How do you get a grip on a surface where greasy helical side chains lie beside a polar glutamine and the backbone of a strand? That was the problem posed to a nanobody by this site on PmgR, a protein from Enterobacteriaceae. Every structure and outcome here was predicted by a structural model, so take them as plausible but unmeasured.

Here was the target: MWPFRRKYHYWLITFVTPTGGIRHVITRYRNKRLTLARILQAAIGEGLDTNCVVLPPSYLGKMTEAQANTEL

And here was the starting binder: QWQLVESGGGLVQAGGSLRLSCTASGFFSGANATGWYRQTAGNEREWVAFIFIDGAIQYADSVKGRFTISRDNAKNTVYLQMNSLKPEDTAVYYCAARAIIRARIIAYWGQGTPVTVSS

This is the structural model for those sequences.
Amino acid sequence: MWPFRRKYHYWLITFVTPTGGIRHVITRYRNKRLTLARILQAAIGEGLDTNCVVLPPSYLGKMTEAQANTEL
Amino acid sequence: QWQLVESGGGLVQAGGSLRLSCTASGFFSGANATGWYRQTAGNEREWVAFIFIDGAIQYADSVKGRFTISRDNAKNTVYLQMNSLKPEDTAVYYCAARAIIRARIIAYWGQGTPVTVSS
Repeated sequence: MWPFRRKYHYWLITFVTPTGGIRHVITRYRNKRLTLARILQAAIGEGLDTNCVVLPPSYLGKMTEAQANTEL
Repeated sequence: QWQLVESGGGLVQAGGSLRLSCTASGFFSGANATGWYRQTAGNEREWVAFIFIDGAIQYADSVKGRFTISRDNAKNTVYLQMNSLKPEDTAVYYCAARAIIRARIIAYWGQGTPVTVSS
């Protein structure tokens, strides 16, 4: 069993700021679900405050952290 | 019309502790996250800690291990337990309710409660 080569589900979440700036956030979870709470977690962690718009997220696949660091 | 009410701020010596409370009323009981920002003079507000509707918790790196956020759903109250306080923690602390509504990220703010940590 390989517990230390753990795989996660990676998502690309895109935010548009009130001034039209674009921020891309890659985030990962143990299951494939991307909920509003998880999207908000990503936004808060990026310092995105208020009135940003969330574009439709993109699923990037299930991979290890090593794979993600190389490929994303 | 005040829907987020903070309390618990004050003056404390370095190394001391304070507990902040934020009580939500009205429509704010449905927020996706509730938590705390802080602001020092001449600087932008910075996030401190958030508790999310799904139970997830986030802390800013500067407070990890010293601050603990918790929620009492029966009282619609979120607490920030601040231990091992440093002079750098001196700020006005704001409760915030955050949500995503129709793809927009919004925040509602409390009035702020001042915290002063003396050396």

Numbering runs sequentially along each chain, with no antibody scheme. At the outset, the binder's W47, F50, F52, R98 and I100 covered a helical patch formed by the target's L36, I39, L40 and I44. Binder Q58 hydrogen-bonded to the backbone of target Q41, while binder A103 and I105 paired, backbone to backbone, with the target strand from N51 to V54. Each mutant was compared with the best design so far, which I'll call the parent sequence.

## Mutant 1: R104K

Under the R104K replacement in CDR3, predicted interaction with the target was essentially unaffected, so the parent sequence stayed. Arginine had only grazed the target strand. Lysine settled against target N51, while binder R98 lost touch with target I44, and perhaps those changes cancelled.

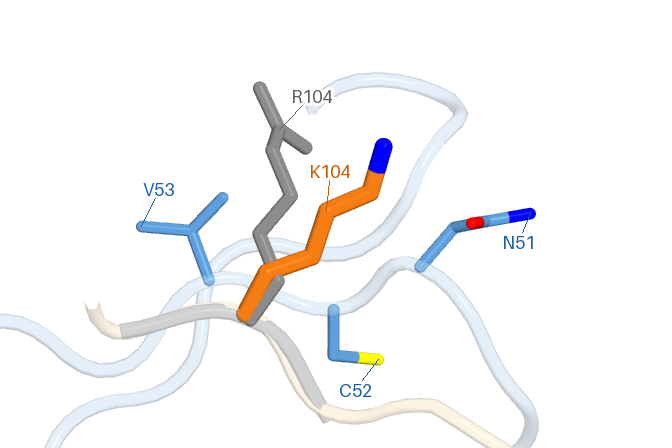
R104K beside target N51, C52 and V53, with the old side chain gray, the new one orange and target residues blue. In every panel, a dashed line is a polar contact in that particular model; the text follows the consensus of the predictions, so the two can differ.

## Mutant 2: D54E and R104G

Introducing D54E in CDR2 with R104G sharply lowered predicted affinity. Both original residues had made only glancing contact, yet the mutant could not be placed reliably. Glycine may have loosened the strand-pairing loop, but we can't separate that from the longer acid at 54.

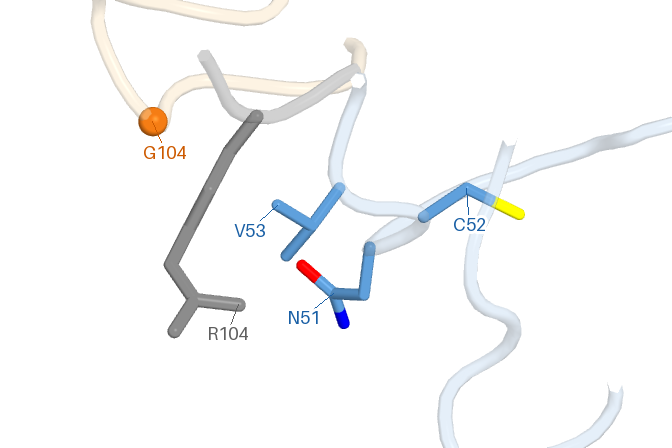
R104G laid onto the parent's pose, near target N51, C52 and V53.

## Mutant 3: R104M and A107H

Checked in silico, R104M with A107H looked like a major downgrade. These CDR3 positions had skimmed the target's strand and T50, respectively. No dependable pose emerged, and such light contacts don't explain the loss.

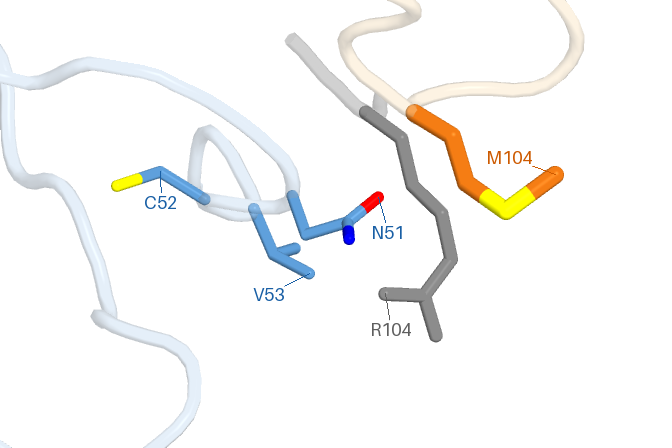
R104M overlaid on the parent's pose, beside target N51, C52 and V53.

## Mutant 4: F50I and R98S

Given F50I in CDR2 and R98S in CDR3, the model expected diminished binding. Both original side chains had rested on target I44, and arginine also on L40. The new pose was uncertain, but shortening both plausibly left that nonpolar patch less covered.

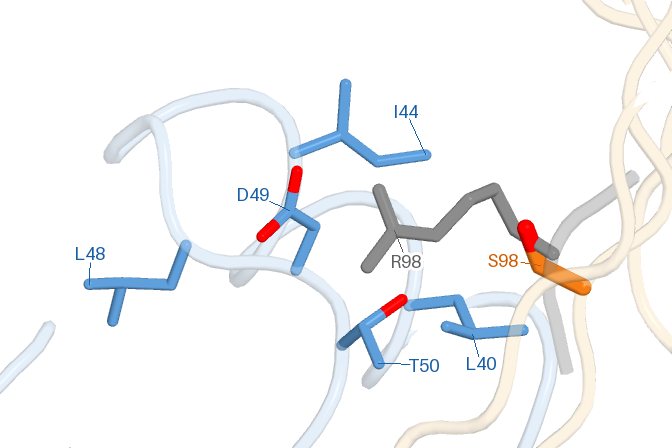
R98S with target L40, I44, L48, D49 and T50.

## Mutant 5: F52I and I100V

Scoring F52I with I100V suggested poorer binding. In CDR2, F52 had spanned target L40, Q41 and I44; in CDR3, I100 had met target L36, I39 and L40. Both replacements were hydrophobic but smaller, so reach or shape may have mattered, though there was no trustworthy pose to inspect.

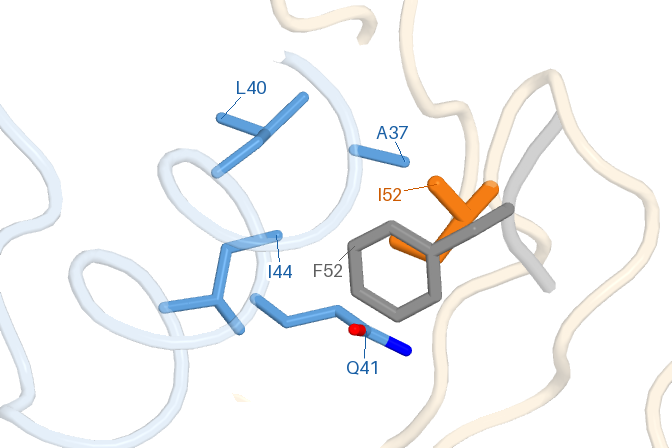
F52I with target A37, L40, Q41 and I44.

## Mutant 6: A107M

Under A107M, interaction with the target was predicted to be disfavoured. Alanine had brushed target T50, whereas methionine lay against D49. Binder N32 and I105 also gained contact with target L40, and binder R98 hydrogen-bonded to the backbone of target L48. Those gains don't explain the decline, although a greasy side chain is an awkward partner for aspartate.

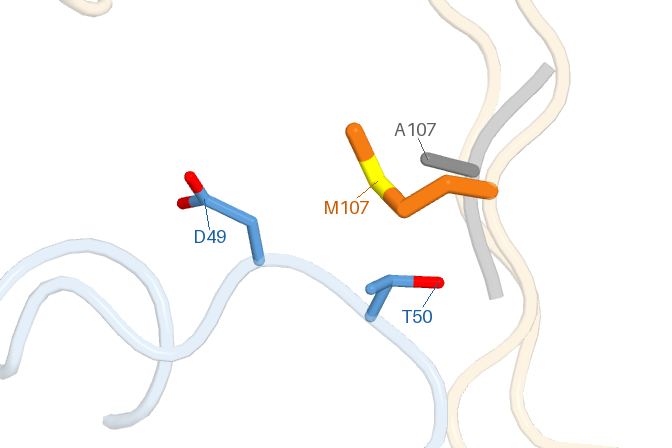
A107M beside target D49 and T50.

## Mutant 7: A56V and I57L

Introducing A56V and I57L into CDR2 raised predicted affinity, and this became the parent sequence. Valine leaned on target Q41, which alanine had scarcely reached, and binder D54 gained a hydrogen bond to that glutamine. Position 57 had no lasting target contact either way. A snugger fit around Q41 is a reasonable reading, but neither replacement was tested alone.

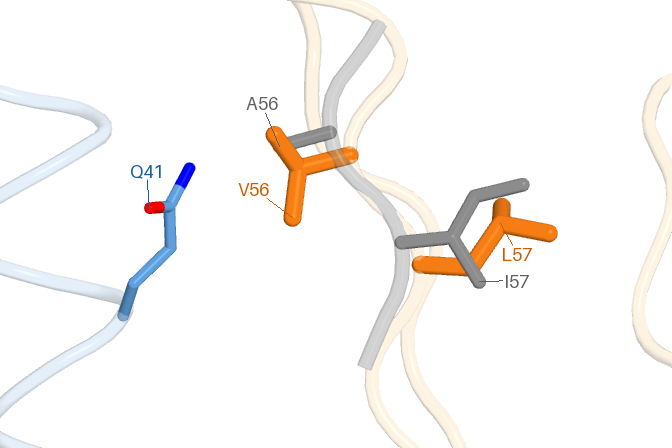
A56V and I57L with target Q41.

## Mutant 8: R98F and R104H

Checked computationally, R98F with R104H looked like a downgrade. Phenylalanine kept arginine's contacts with target L40 and I44 and added D49, while histidine met target V53. But binder D54 and Q58 lost their hydrogen bonds to target Q41, and V56 slipped off it too. Accommodating the rings may have disturbed CDR2.

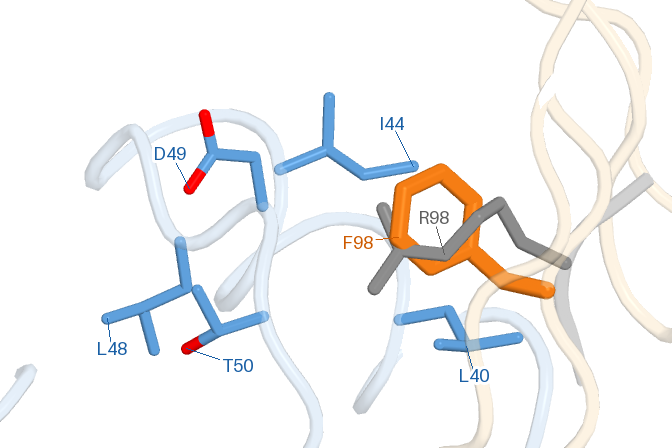
R98F among target L40, I44, L48, D49 and T50.

## Mutant 9: R98V

Given R98V alone, the model expected improved binding, and valine joined the parent sequence. It held target L40 without reaching I44 as arginine had, while binder I105 traded packing on target C52 for L40. My inference is that a compact aliphatic group suited this greasy patch better than a long, charged one, which is costly to take out of water.

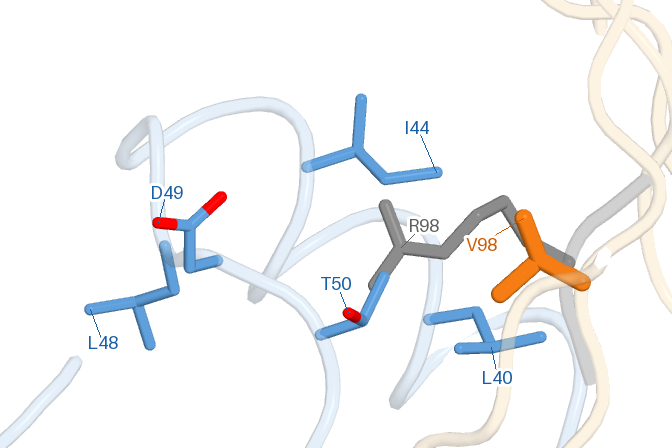
R98V among target L40, I44, L48, D49 and T50.

## Mutant 10: I53M and A103I

Scoring I53M in CDR2 with A103I in CDR3 suggested much poorer binding. Methionine gave up a faint contact with target A37. Isoleucine at 103 kept the backbone hydrogen bond to target V54 and added packing against V53. The contacts leave so large a loss unexplained.

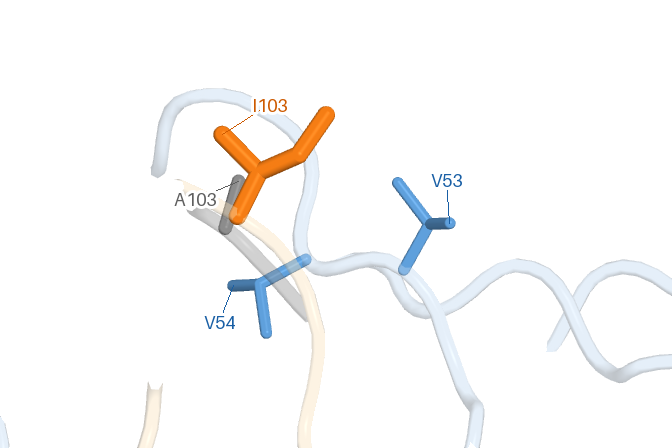
A103I beside target V53 and V54.

## Mutant 11: Q58S and A99I

Under Q58S in CDR2 and A99I in CDR3, the modelled interaction was strongly disfavoured. Glutamine had lain against target Q41 and bonded to its backbone; serine, presumably too short, did neither. Position 99 lost its light touch on target L40, although binder A33 now met that leucine. Either replacement could have contributed.

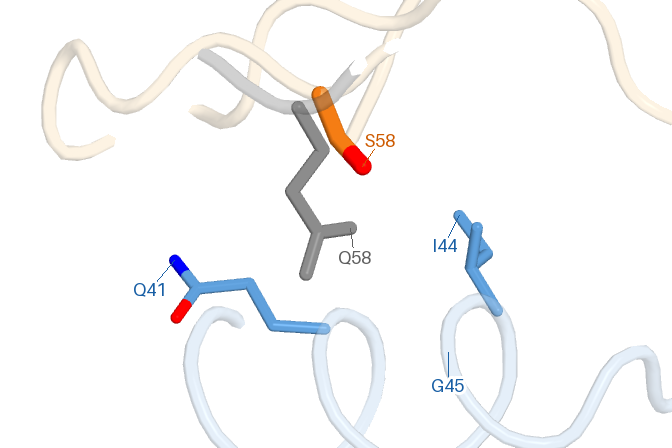
Q58S with target Q41, I44 and G45.

## Mutant 12: A33D and D54G

Introducing A33D in CDR1 with D54G greatly lowered computed affinity. Where alanine had skimmed target L40, a charged aspartate now pressed against it, and binder I105 withdrew from it. Glycine also removed D54's contact with target A37 and hydrogen bond to Q41. Both changes looked chemically costly.

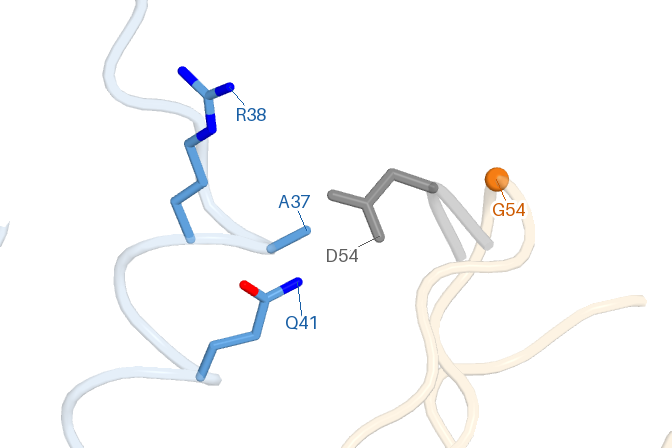
D54G with target A37, R38 and Q41.

## Mutant 13: A33I

Checked in silico, A33I alone looked like a severe downgrade. You might expect isoleucine to improve on alanine's slight contact with target L40, but no convincing pose resulted. Together with the A33D mutant, this hinted that position 33 had little room to spare.

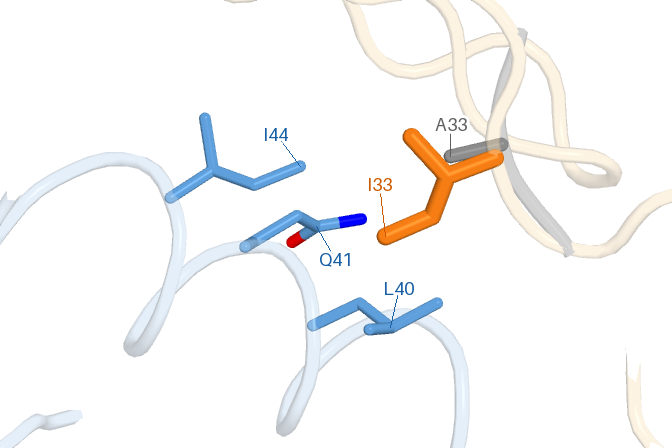
A33I laid onto the parent's pose, near target L40, Q41 and I44.

## Mutant 14: N32L and V98L

Given N32L in CDR1 and V98L, the model expected improved binding, and both entered the parent sequence. Leucine at 32 nestled against target L36 and L40, which asparagine had hardly touched. Leucine at 98 kept target L40 and extended to I44. Together they seemingly covered the helical patch well enough to offset binder W47 losing a hydrogen bond to target I44's backbone and binder I100 leaving target L40.

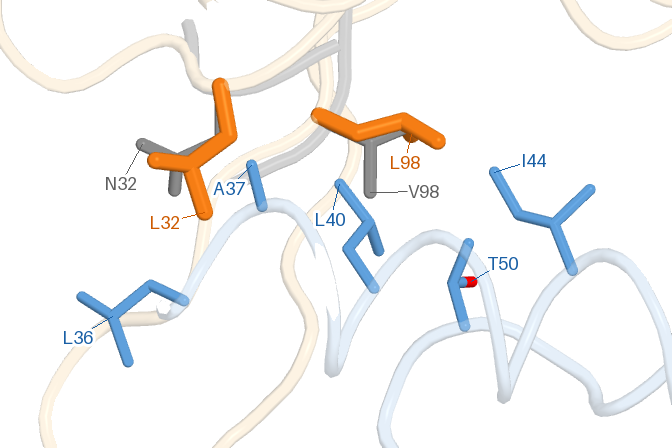
N32L and V98L with target L36, A37, L40, I44 and T50.

## Mutant 15: F50R and L98D

Scoring F50R with L98D suggested poorer binding. Arginine still touched target I44, but aspartate kept only L40. Binder W47 came off target I44, and binder V56 off Q41. Charges against nonpolar side chains probably cost more than was saved by binder E44 moving away from the like-charged target D49.

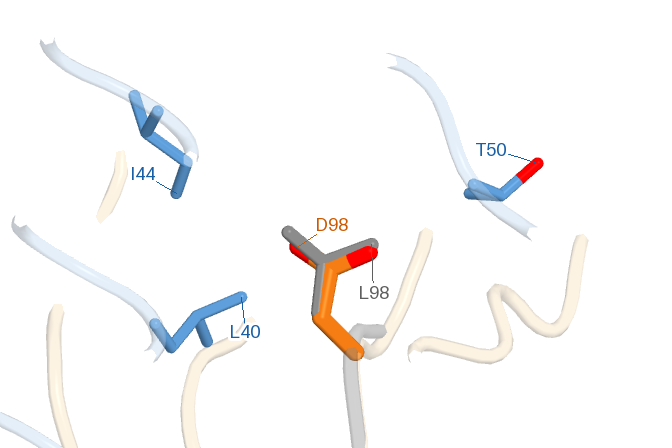
L98D beside target L40, I44 and T50.

## Mutant 16: I105N and I106S

Under I105N and I106S in CDR3, predicted interaction was heavily disfavoured. I105 had rested on target F15, L40 and T50 while its backbone paired with N51 and C52; I106 had only brushed target N51. The mutant had no reliable placement. Polar side chains may have removed the hydrophobic support for that pairing.

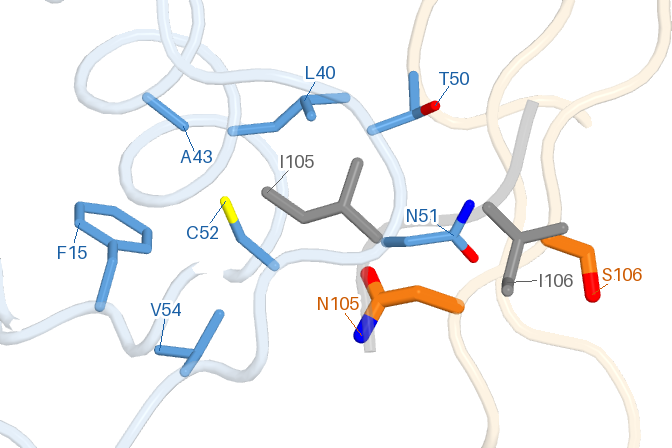
I105N and I106S overlaid on the parent's pose, with target residues including F15, L40, T50, N51 and C52.

## Mutant 17: A31I and R102A

Introducing A31I in CDR1 and R102A in CDR3 kept predicted affinity about level, and the parent sequence stood. Neither position engaged the target steadily before or after, which probably explains the tolerance.

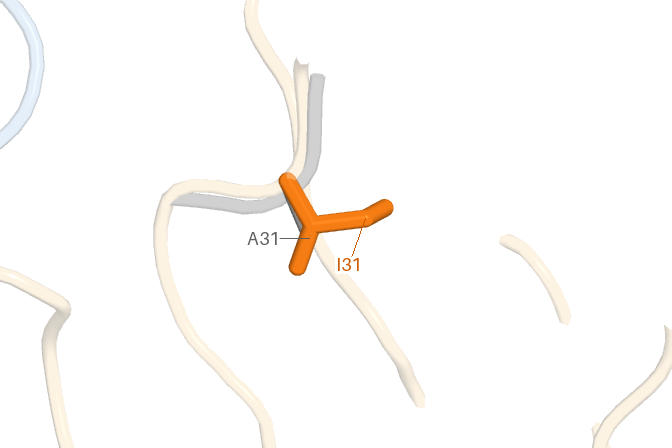
A31I, with no target residue close enough to draw.

## What the predictions favoured

The best design was mutant 14, carrying N32L, A56V, I57L and R98L relative to the start. It ranked far above the starting binder, with a confidently predicted interface.

Here was its sequence: QWQLVESGGGLVQAGGSLRLSCTASGFFSGALATGWYRQTAGNEREWVAFIFIDGVLQYADSVKGRFTISRDNAKNTVYLQMNSLKPEDTAVYYCAALAIIRARIIAYWGQGTPVTVSS

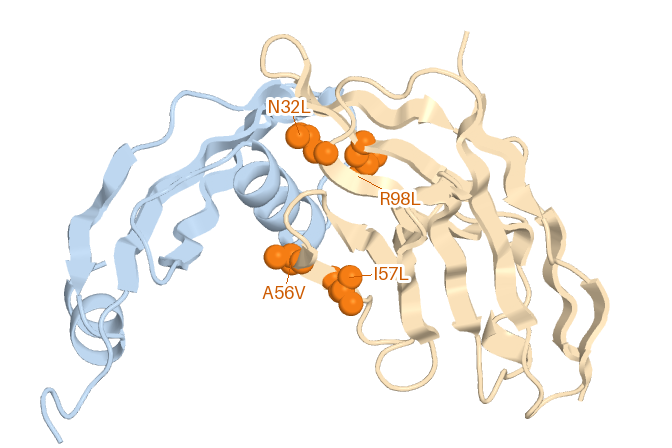
The final complex, with the target pale blue, the binder pale orange and side chains differing from the start as orange spheres.

So what did this target want? Over its helical patch, the predictions favoured nonpolar cover: a medium aliphatic residue at binder 98, best as leucine alongside leucine at 32, with the aromatics at 47, 50 and 52 and isoleucine at 100 retained. Around target Q41, they favoured hydrogen bonds from binder D54 and Q58 and packing from V56, which came with L57. Along the target strand, they favoured backbone pairing through binder A103 and a hydrophobic I105.

They disfavoured bulk at binder 33 and methionine at 107. From paired replacements, so less certainly, they also argued against charges facing target L40 and I44, shrinking binder F50, F52 or Q58, and making binder 105 and 106 polar.